User: The target is FliS, a flagellar protein from Campylobacterota: MGIEEYNQQNAISDDPYVLVLKLYEGVIKFLSFAKSAIQEGDIEKKFIYINKAIAIFDELRSVLDFDGGDVAYYLDGLYLYQIETLFSAGIDDNINSINQVMKVTQGLIEAWKDETGL

The starting binder is a nanobody: ELQLVESGGGLVQAGGSLTVSCAASGFTDSIRSMGWSRQAPGKERELVAMILESGDAFYADTVEGRFTISRDNAKNTLYLQMNSLKPEDTAMYYCVAGASRRGGGFLALKLYWGQGTQVTVSG

Predicted structure:
């Protein structure tokens, strides 16, 4: 087995869909923490976790390839809407808005698993 | 091409600590995120930690509170500090990088993997 064959076998693990799925799971985790922080009145933790979730959506937008079809445009708009919703939710302590973002993200997780077989 | 080389693995007693590192070379400006994945014998590969370009870090539940991921941008080196090690942490640890690269889909992202470094935790 040569180096190219070894790299090809390791390259079979270079499916970016696994990374995207982990990012979605990170959003759910951080927003759960943000809701807990709101309930505890911990303003610092609230913004820490909301900002971490926003950073994930920014990352998700940055890896879209708009030459790859209409799905990229759809996802970009969806991610941007989540960012705007979270920004407002952090200002207003709007747990319902946070729940809406989590529901959208959970739907993305399920669709992602179905499409990729993960 | 982007290359990742892990080091620092070895044998450690349960409850001990170990730091593994990953040196990145090549097209390092294209890196958007880096992480550590592990695979134990007979188990599926598990992404245990990831760090974004922003510096935000993410951890699997199995290691949260015990492992710390960090990146030294000046040295293009990724670290994983592992504390309170358990026998179930025994695995081959792989460095992984998500880099911006057009590939003909709706994602401009490709994963690059290192060859791995073995961590063995004995009780």
């Amino acid at each position: 087995m040569g180096i190219e064959e070894y790299n090809q076998q390791n390259a079979i693990s270079d499916d970016p869909y696994v990374l995207v799925l982990k990012l979605y799971e990170g959003v759910i985790k951080f927003l759960s923490f943000a809701k807990s922080a709101i309930q505890e009145g911990d303003i610092e933790k609230k913004f820490i976790y909301i900002n971490k979730a926003i950073a994930i959506f920014d990352e998700l937008r940055s890896v879209l390839d708009f030459d790859g079809g209409d799905v990229a445009y759809y996802l970009d708009g969806l991610y941007l809407y989540q960012i705007e919703t979270l920004f407002s939710a952090g200002i207003d302590d709007n747990i319902n808005s946070i729940n809406q973002v989590m529901k959208v993200t959970q739907g993305l997780i399920e669709a992602w698993k179905d499409e990729t077989g993960l | 091409e982007l290359q990742l080389v892990e080091s620092g693995g070895g044998l450690v007693q349960a409850g001990g600590s170990l730091t593994v590192s990953c040196a990145a070379s090549g097209f390092t400006d294209s890196i958007r995120s880096m992480g550590w994945s592990r695979q134990a014998p007979g188990k599926e590969r598990e992404l245990v930690a990831m760090i974004l370009e922003s510096g935000d870090a993410f951890y699997a539940d199995t290691v949260e509170g015990r492992f710390t991921i960090s990146r030294d941008n000046a040295k293009n080196t990724l670290y994983l500090q592992m504390n309170s090690l358990k026998p179930e942490d025994t695995a081959m640890y792989y460095c992984v990088a998500g880099a911006s690269r057009r590939g003909g889909g709706f994602l401009a992202l490709k994963l690059y993997w290192g060859q791995g470094t073995q961590v063995t935790v004995s009780g």

What is the site like?

Reply: It is mostly helical, mixing nonpolar target residues such as L19, L23, F30 and V63 with charged ones such as K22, K52 and E59. Adjoining loops carry the acidic D14, D15, D65 and D67. Numbering runs sequentially along each chain, not by an antibody scheme. All structures and outcomes here are computed predictions rather than laboratory measurements.

User: What does L109V do in the binder's CDR3?

Reply: The starting design, our initial reference, has no reliable pose, so L109 has no assignable contacts. The replacement ranks worse and is dropped. The valine variant cannot be placed reliably either, leaving the result unexplained.

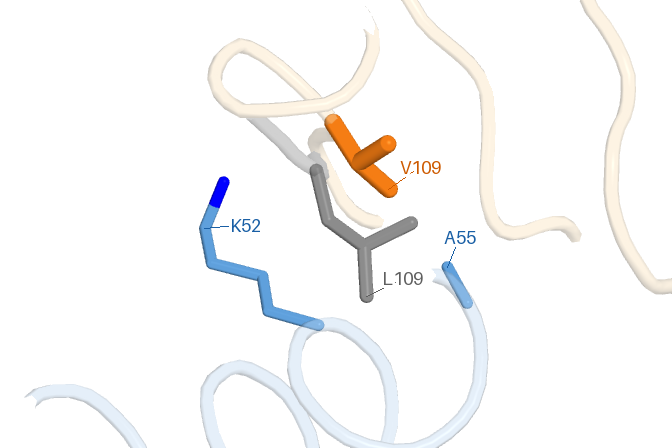
L109V near target K52 and A55, with the old binder laid onto the new pose, the old side chain gray, the new one orange and target residues blue. In every panel, a dashed line is a polar contact in that particular model; some don't hold up in repeat predictions, and the text doesn't count them.

User: And F58L, in CDR2?

Reply: The partners of F58 are likewise unknown. This trial is far superior by the score and becomes the reference. The binder now has a defined pose, with L58 against target K22, G26 and F30. A smaller nonpolar side chain probably fits this helical face more easily than a rigid ring.

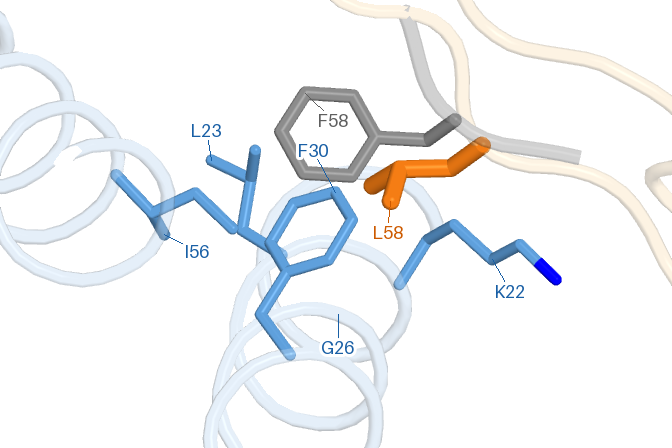
F58L with target K22, L23, G26, F30 and I56.

User: How does L111I fare in CDR3?

Reply: L111 rests on target D15, P16 and L19. Isoleucine is predicted to weaken binding, so leucine stays. I111 keeps those partners and adds target D14, so the contacts alone do not explain the decline. Branching nearer the backbone may be awkward here.

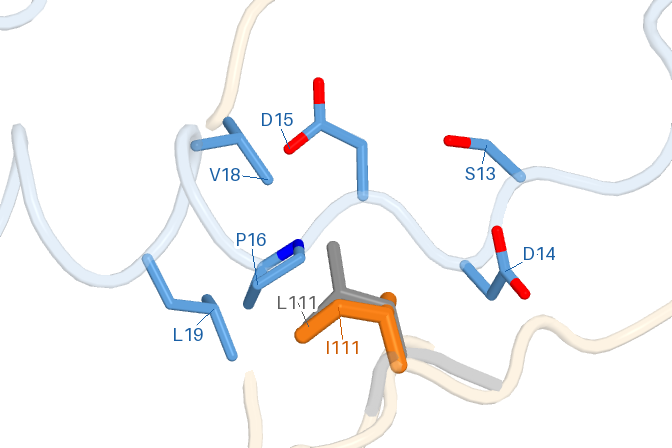
L111I with target D14, D15, P16 and L19.

User: What about L111K?

Reply: The same leucine, on target D15, P16 and L19, is replaced, and the modelled interaction gets much weaker. Lysine touches these residues and D14, and hydrogen-bonds to the D15 backbone. However, binder Y59 loses its backbone hydrogen bond to target K22, and binder L107 leaves target P16. Together with isoleucine, this suggests that leucine's shape matters more than matching the loop's negative charge.

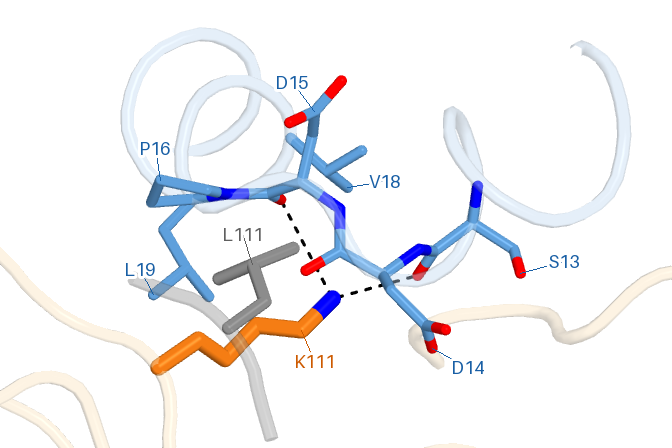
L111K with target D14, D15, P16 and L19.

User: What happens with D56V in CDR2?

Reply: D56 lies against target K52 and forms a salt bridge with it. The replacement is predicted to strengthen binding and is carried forward. Valine still touches K52 and also reaches target F30. Covering that aromatic ring plausibly pays more than a salt bridge that must compete with water.

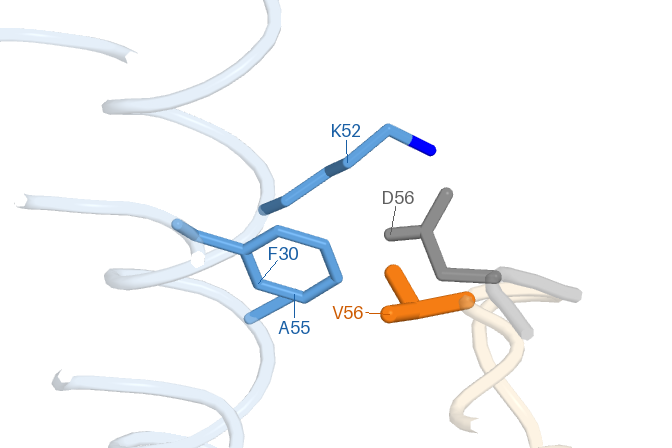
D56V with target F30, K52 and A55.

User: And G104F in CDR3?

Reply: G104 only grazes target G68. The variant ranks about the same, and the reference keeps glycine. Phenylalanine finds no consistent partner, although binder R102 gains packing against target D65. The ring probably adds little because it has no target surface to cover.

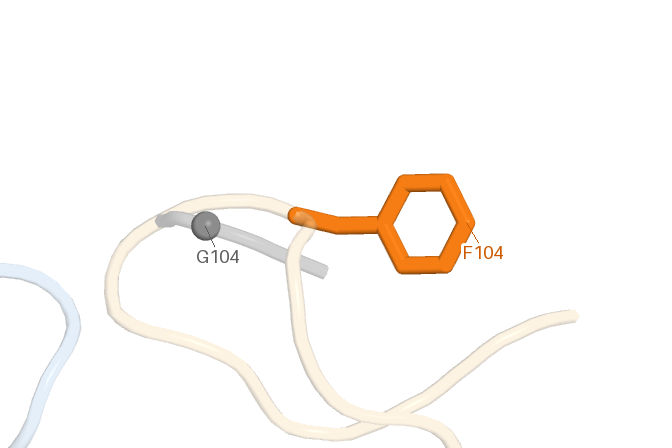
G104F, with no target residue close enough to be drawn.

User: What does L107D do in that loop?

Reply: L107 sits against target Y17 and W112. Aspartate is predicted to be very damaging, and the binder no longer has a dependable pose. The likely cause is that this aromatic patch suits a nonpolar group, whereas a carboxylate would shed water with little compensation.

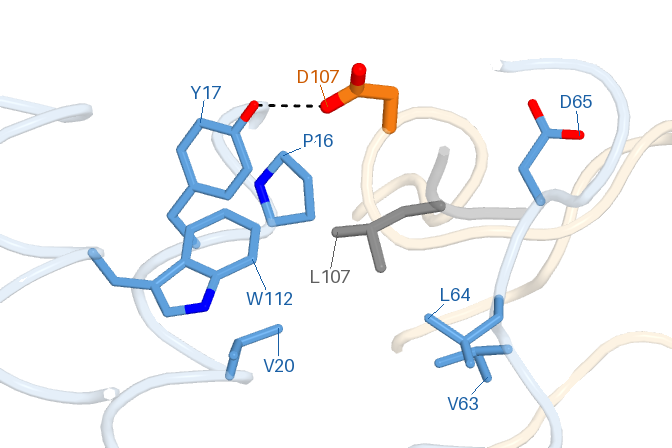
L107D with target P16, Y17, V20 and W112.

User: How about R102S, also in CDR3?

Reply: R102 forms salt bridges with target D65 and D67. Serine is predicted to be tolerated, with no clear gain, so arginine stays. S102 hydrogen-bonds to D65, while binder M50 loses contact with target K22. The salt bridges may be worth little more than that hydrogen bond.

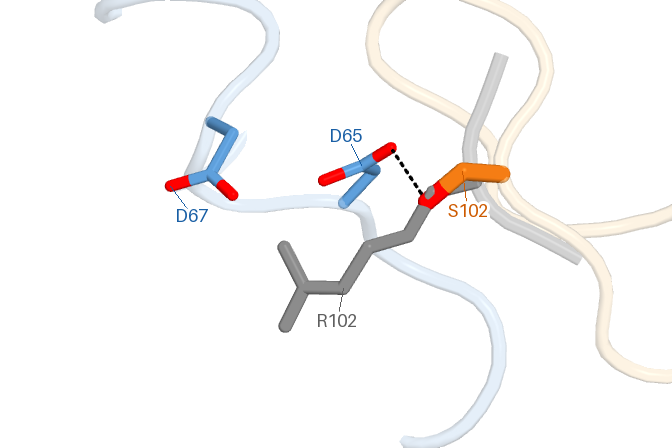
R102S with target D65 and D67.

User: And nearby S100M?

Reply: S100 has no lasting contact with the target. With methionine the modelled interaction gets stronger, and the reference now carries F58L+D56V+S100M. M100 reaches target V63. Elsewhere, binder R32 gains a salt bridge with target E59, binder R45 meets target I12, and binder L111 forms a backbone-to-backbone hydrogen bond with target D14. The longer nonpolar side chain may fill a gap and help the wider interface settle.

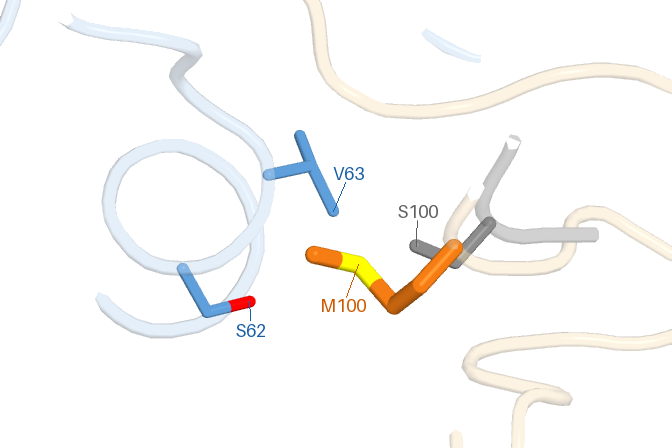
S100M with target S62 and V63.

User: What does R32N do in CDR1?

Reply: R32 has that salt bridge with target E59 and a hydrogen bond to target S62. The variant is inferior by the score. Asparagine makes only a hydrogen bond to E59, and binder Y59 loses its backbone bond to target K29. Arginine's charge and reach both seem useful here.

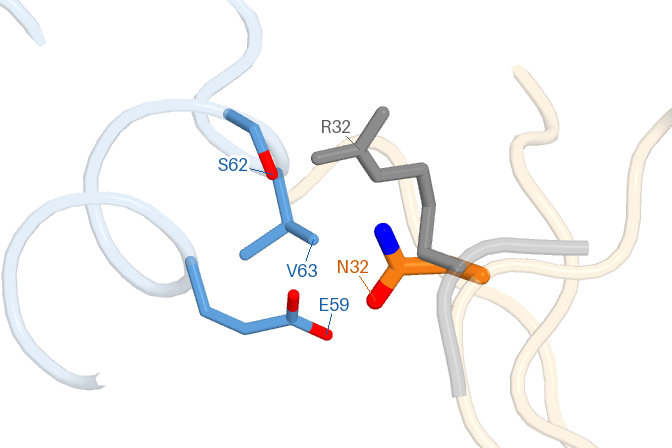
R32N with target E59, S62 and V63.

User: Back in CDR2, what about V56I?

Reply: V56 contacts target F30 and K52. Predicted binding is essentially unchanged, so valine remains. Isoleucine touches the same pair. Binder L58 gains target G26, while binder L47 and L52 lose target L19 and I56, respectively. Either branched side chain apparently covers this patch adequately.

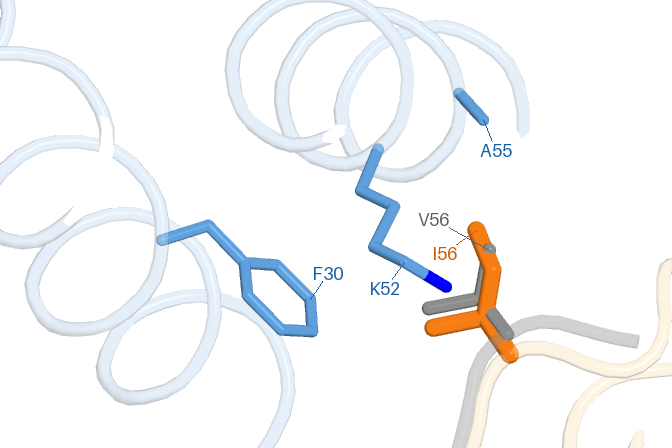
V56I with target F30, K52 and A55.

User: How does K110E fare in CDR3?

Reply: K110 lies along target D14 and forms a salt bridge with D15. The replacement is predicted to weaken binding. Glutamate has no stable partner, and binder L111 loses its backbone bond to D14. Binder R45 and L107 also part from target I12 and P16, though binder R32 gains target V63. The acidic loop probably repels the new negative charge.

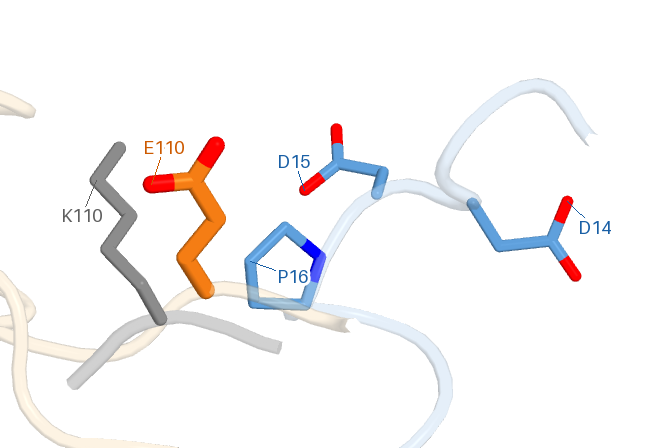
K110E with target D14, D15 and P16.

User: What about L58I?

Reply: In the current reference, L58 nestles among target K22, L23, F30 and I56. Isoleucine is about level by the score and is not adopted. It keeps those contacts and adds target G26, while a backbone hydrogen bond to K22 shifts from binder Y59 to L47. The pocket seems to accept either aliphatic shape.

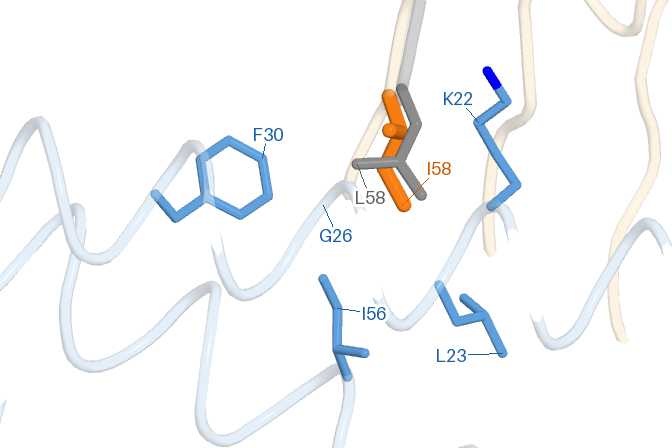
L58I with target K22, L23, G26, F30 and I56.

User: And L58F?

Reply: This puts the starting residue in place of the leucine touching target K22, L23, F30 and I56. It ranks far worse. The ring contacts target L23, G26, F30 and I56 but not K22. In the binder's framework, R45 loses target I12, and L47 loses target V18 and L19. The extra bulk may lever the framework away, consistent with the earlier F58L result.

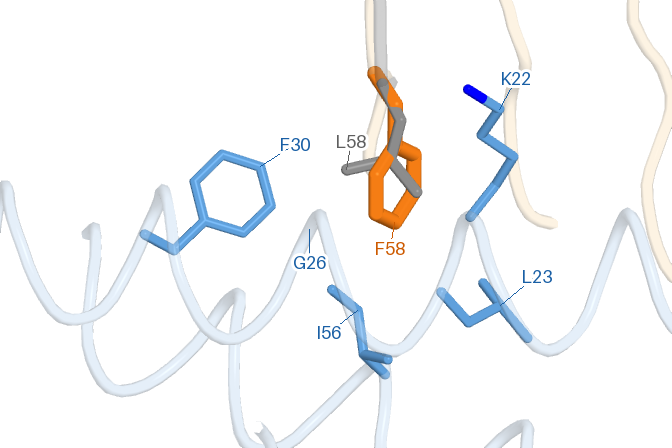
L58F with target K22, L23, G26, F30 and I56.

User: What happens with L109E?

Reply: L109 now rests on target P16 and V63. Glutamate is predicted to weaken binding sharply. It keeps V63 but loses P16 and sits near target E59, whose salt bridge with binder R32 disappears. Charge repulsion and lost nonpolar packing probably both contribute. The earlier valine result, though lacking a reliable pose, hints that size or shape matters too.

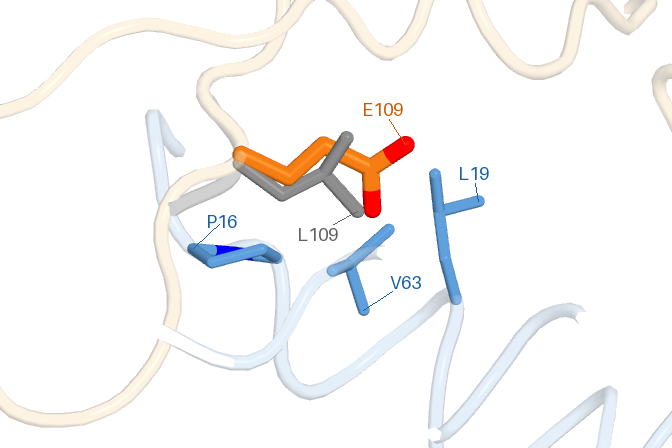
L109E with target P16, L19 and V63.

User: Which design ranks highest, and what does this target want from a binder?

Reply: F58L+D56V+S100M ranks highest, far better than the start, and its interface is confidently predicted. Its sequence is: ELQLVESGGGLVQAGGSLTVSCAASGFTDSIRSMGWSRQAPGKERELVAMILESGVALYADTVEGRFTISRDNAKNTLYLQMNSLKPEDTAMYYCVAGAMRRGGGFLALKLYWGQGTQVTVSG

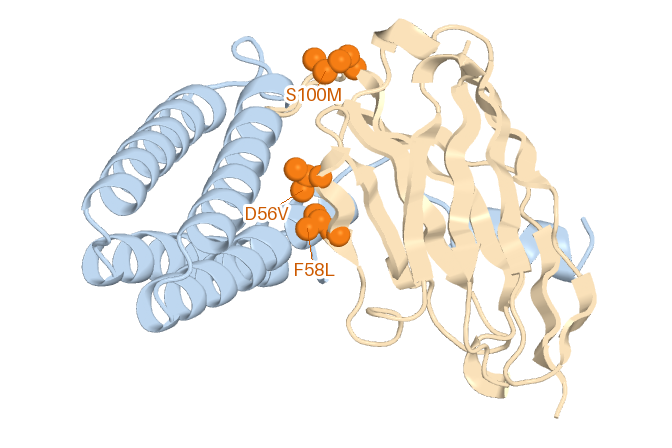
The whole final complex, with the target pale blue, the binder pale orange and the side chains of F58L+D56V+S100M as orange spheres.

The predictions favor well-fitted nonpolar side chains on the binder: leucine or isoleucine at 58, valine or isoleucine at 56, methionine at 100, and leucine at 107, 109 and 111. They also favor positive charges at 32 and 110, facing target E59 and D15. Binder positions 102 and 104 look more permissive.

Other modelled contacts are untested by replacement. Binder L47, M50 and L52 cover the helical surface around target L19 and L23, binder F106 lies against target V71, A72, L75 and W112, and binder D61 and E64 pair with target K29.

The predictions argue against phenylalanine at 58, isoleucine or lysine at 111, valine at 109, asparagine at 32, and acidic side chains at 56, 110 and especially 107 and 109.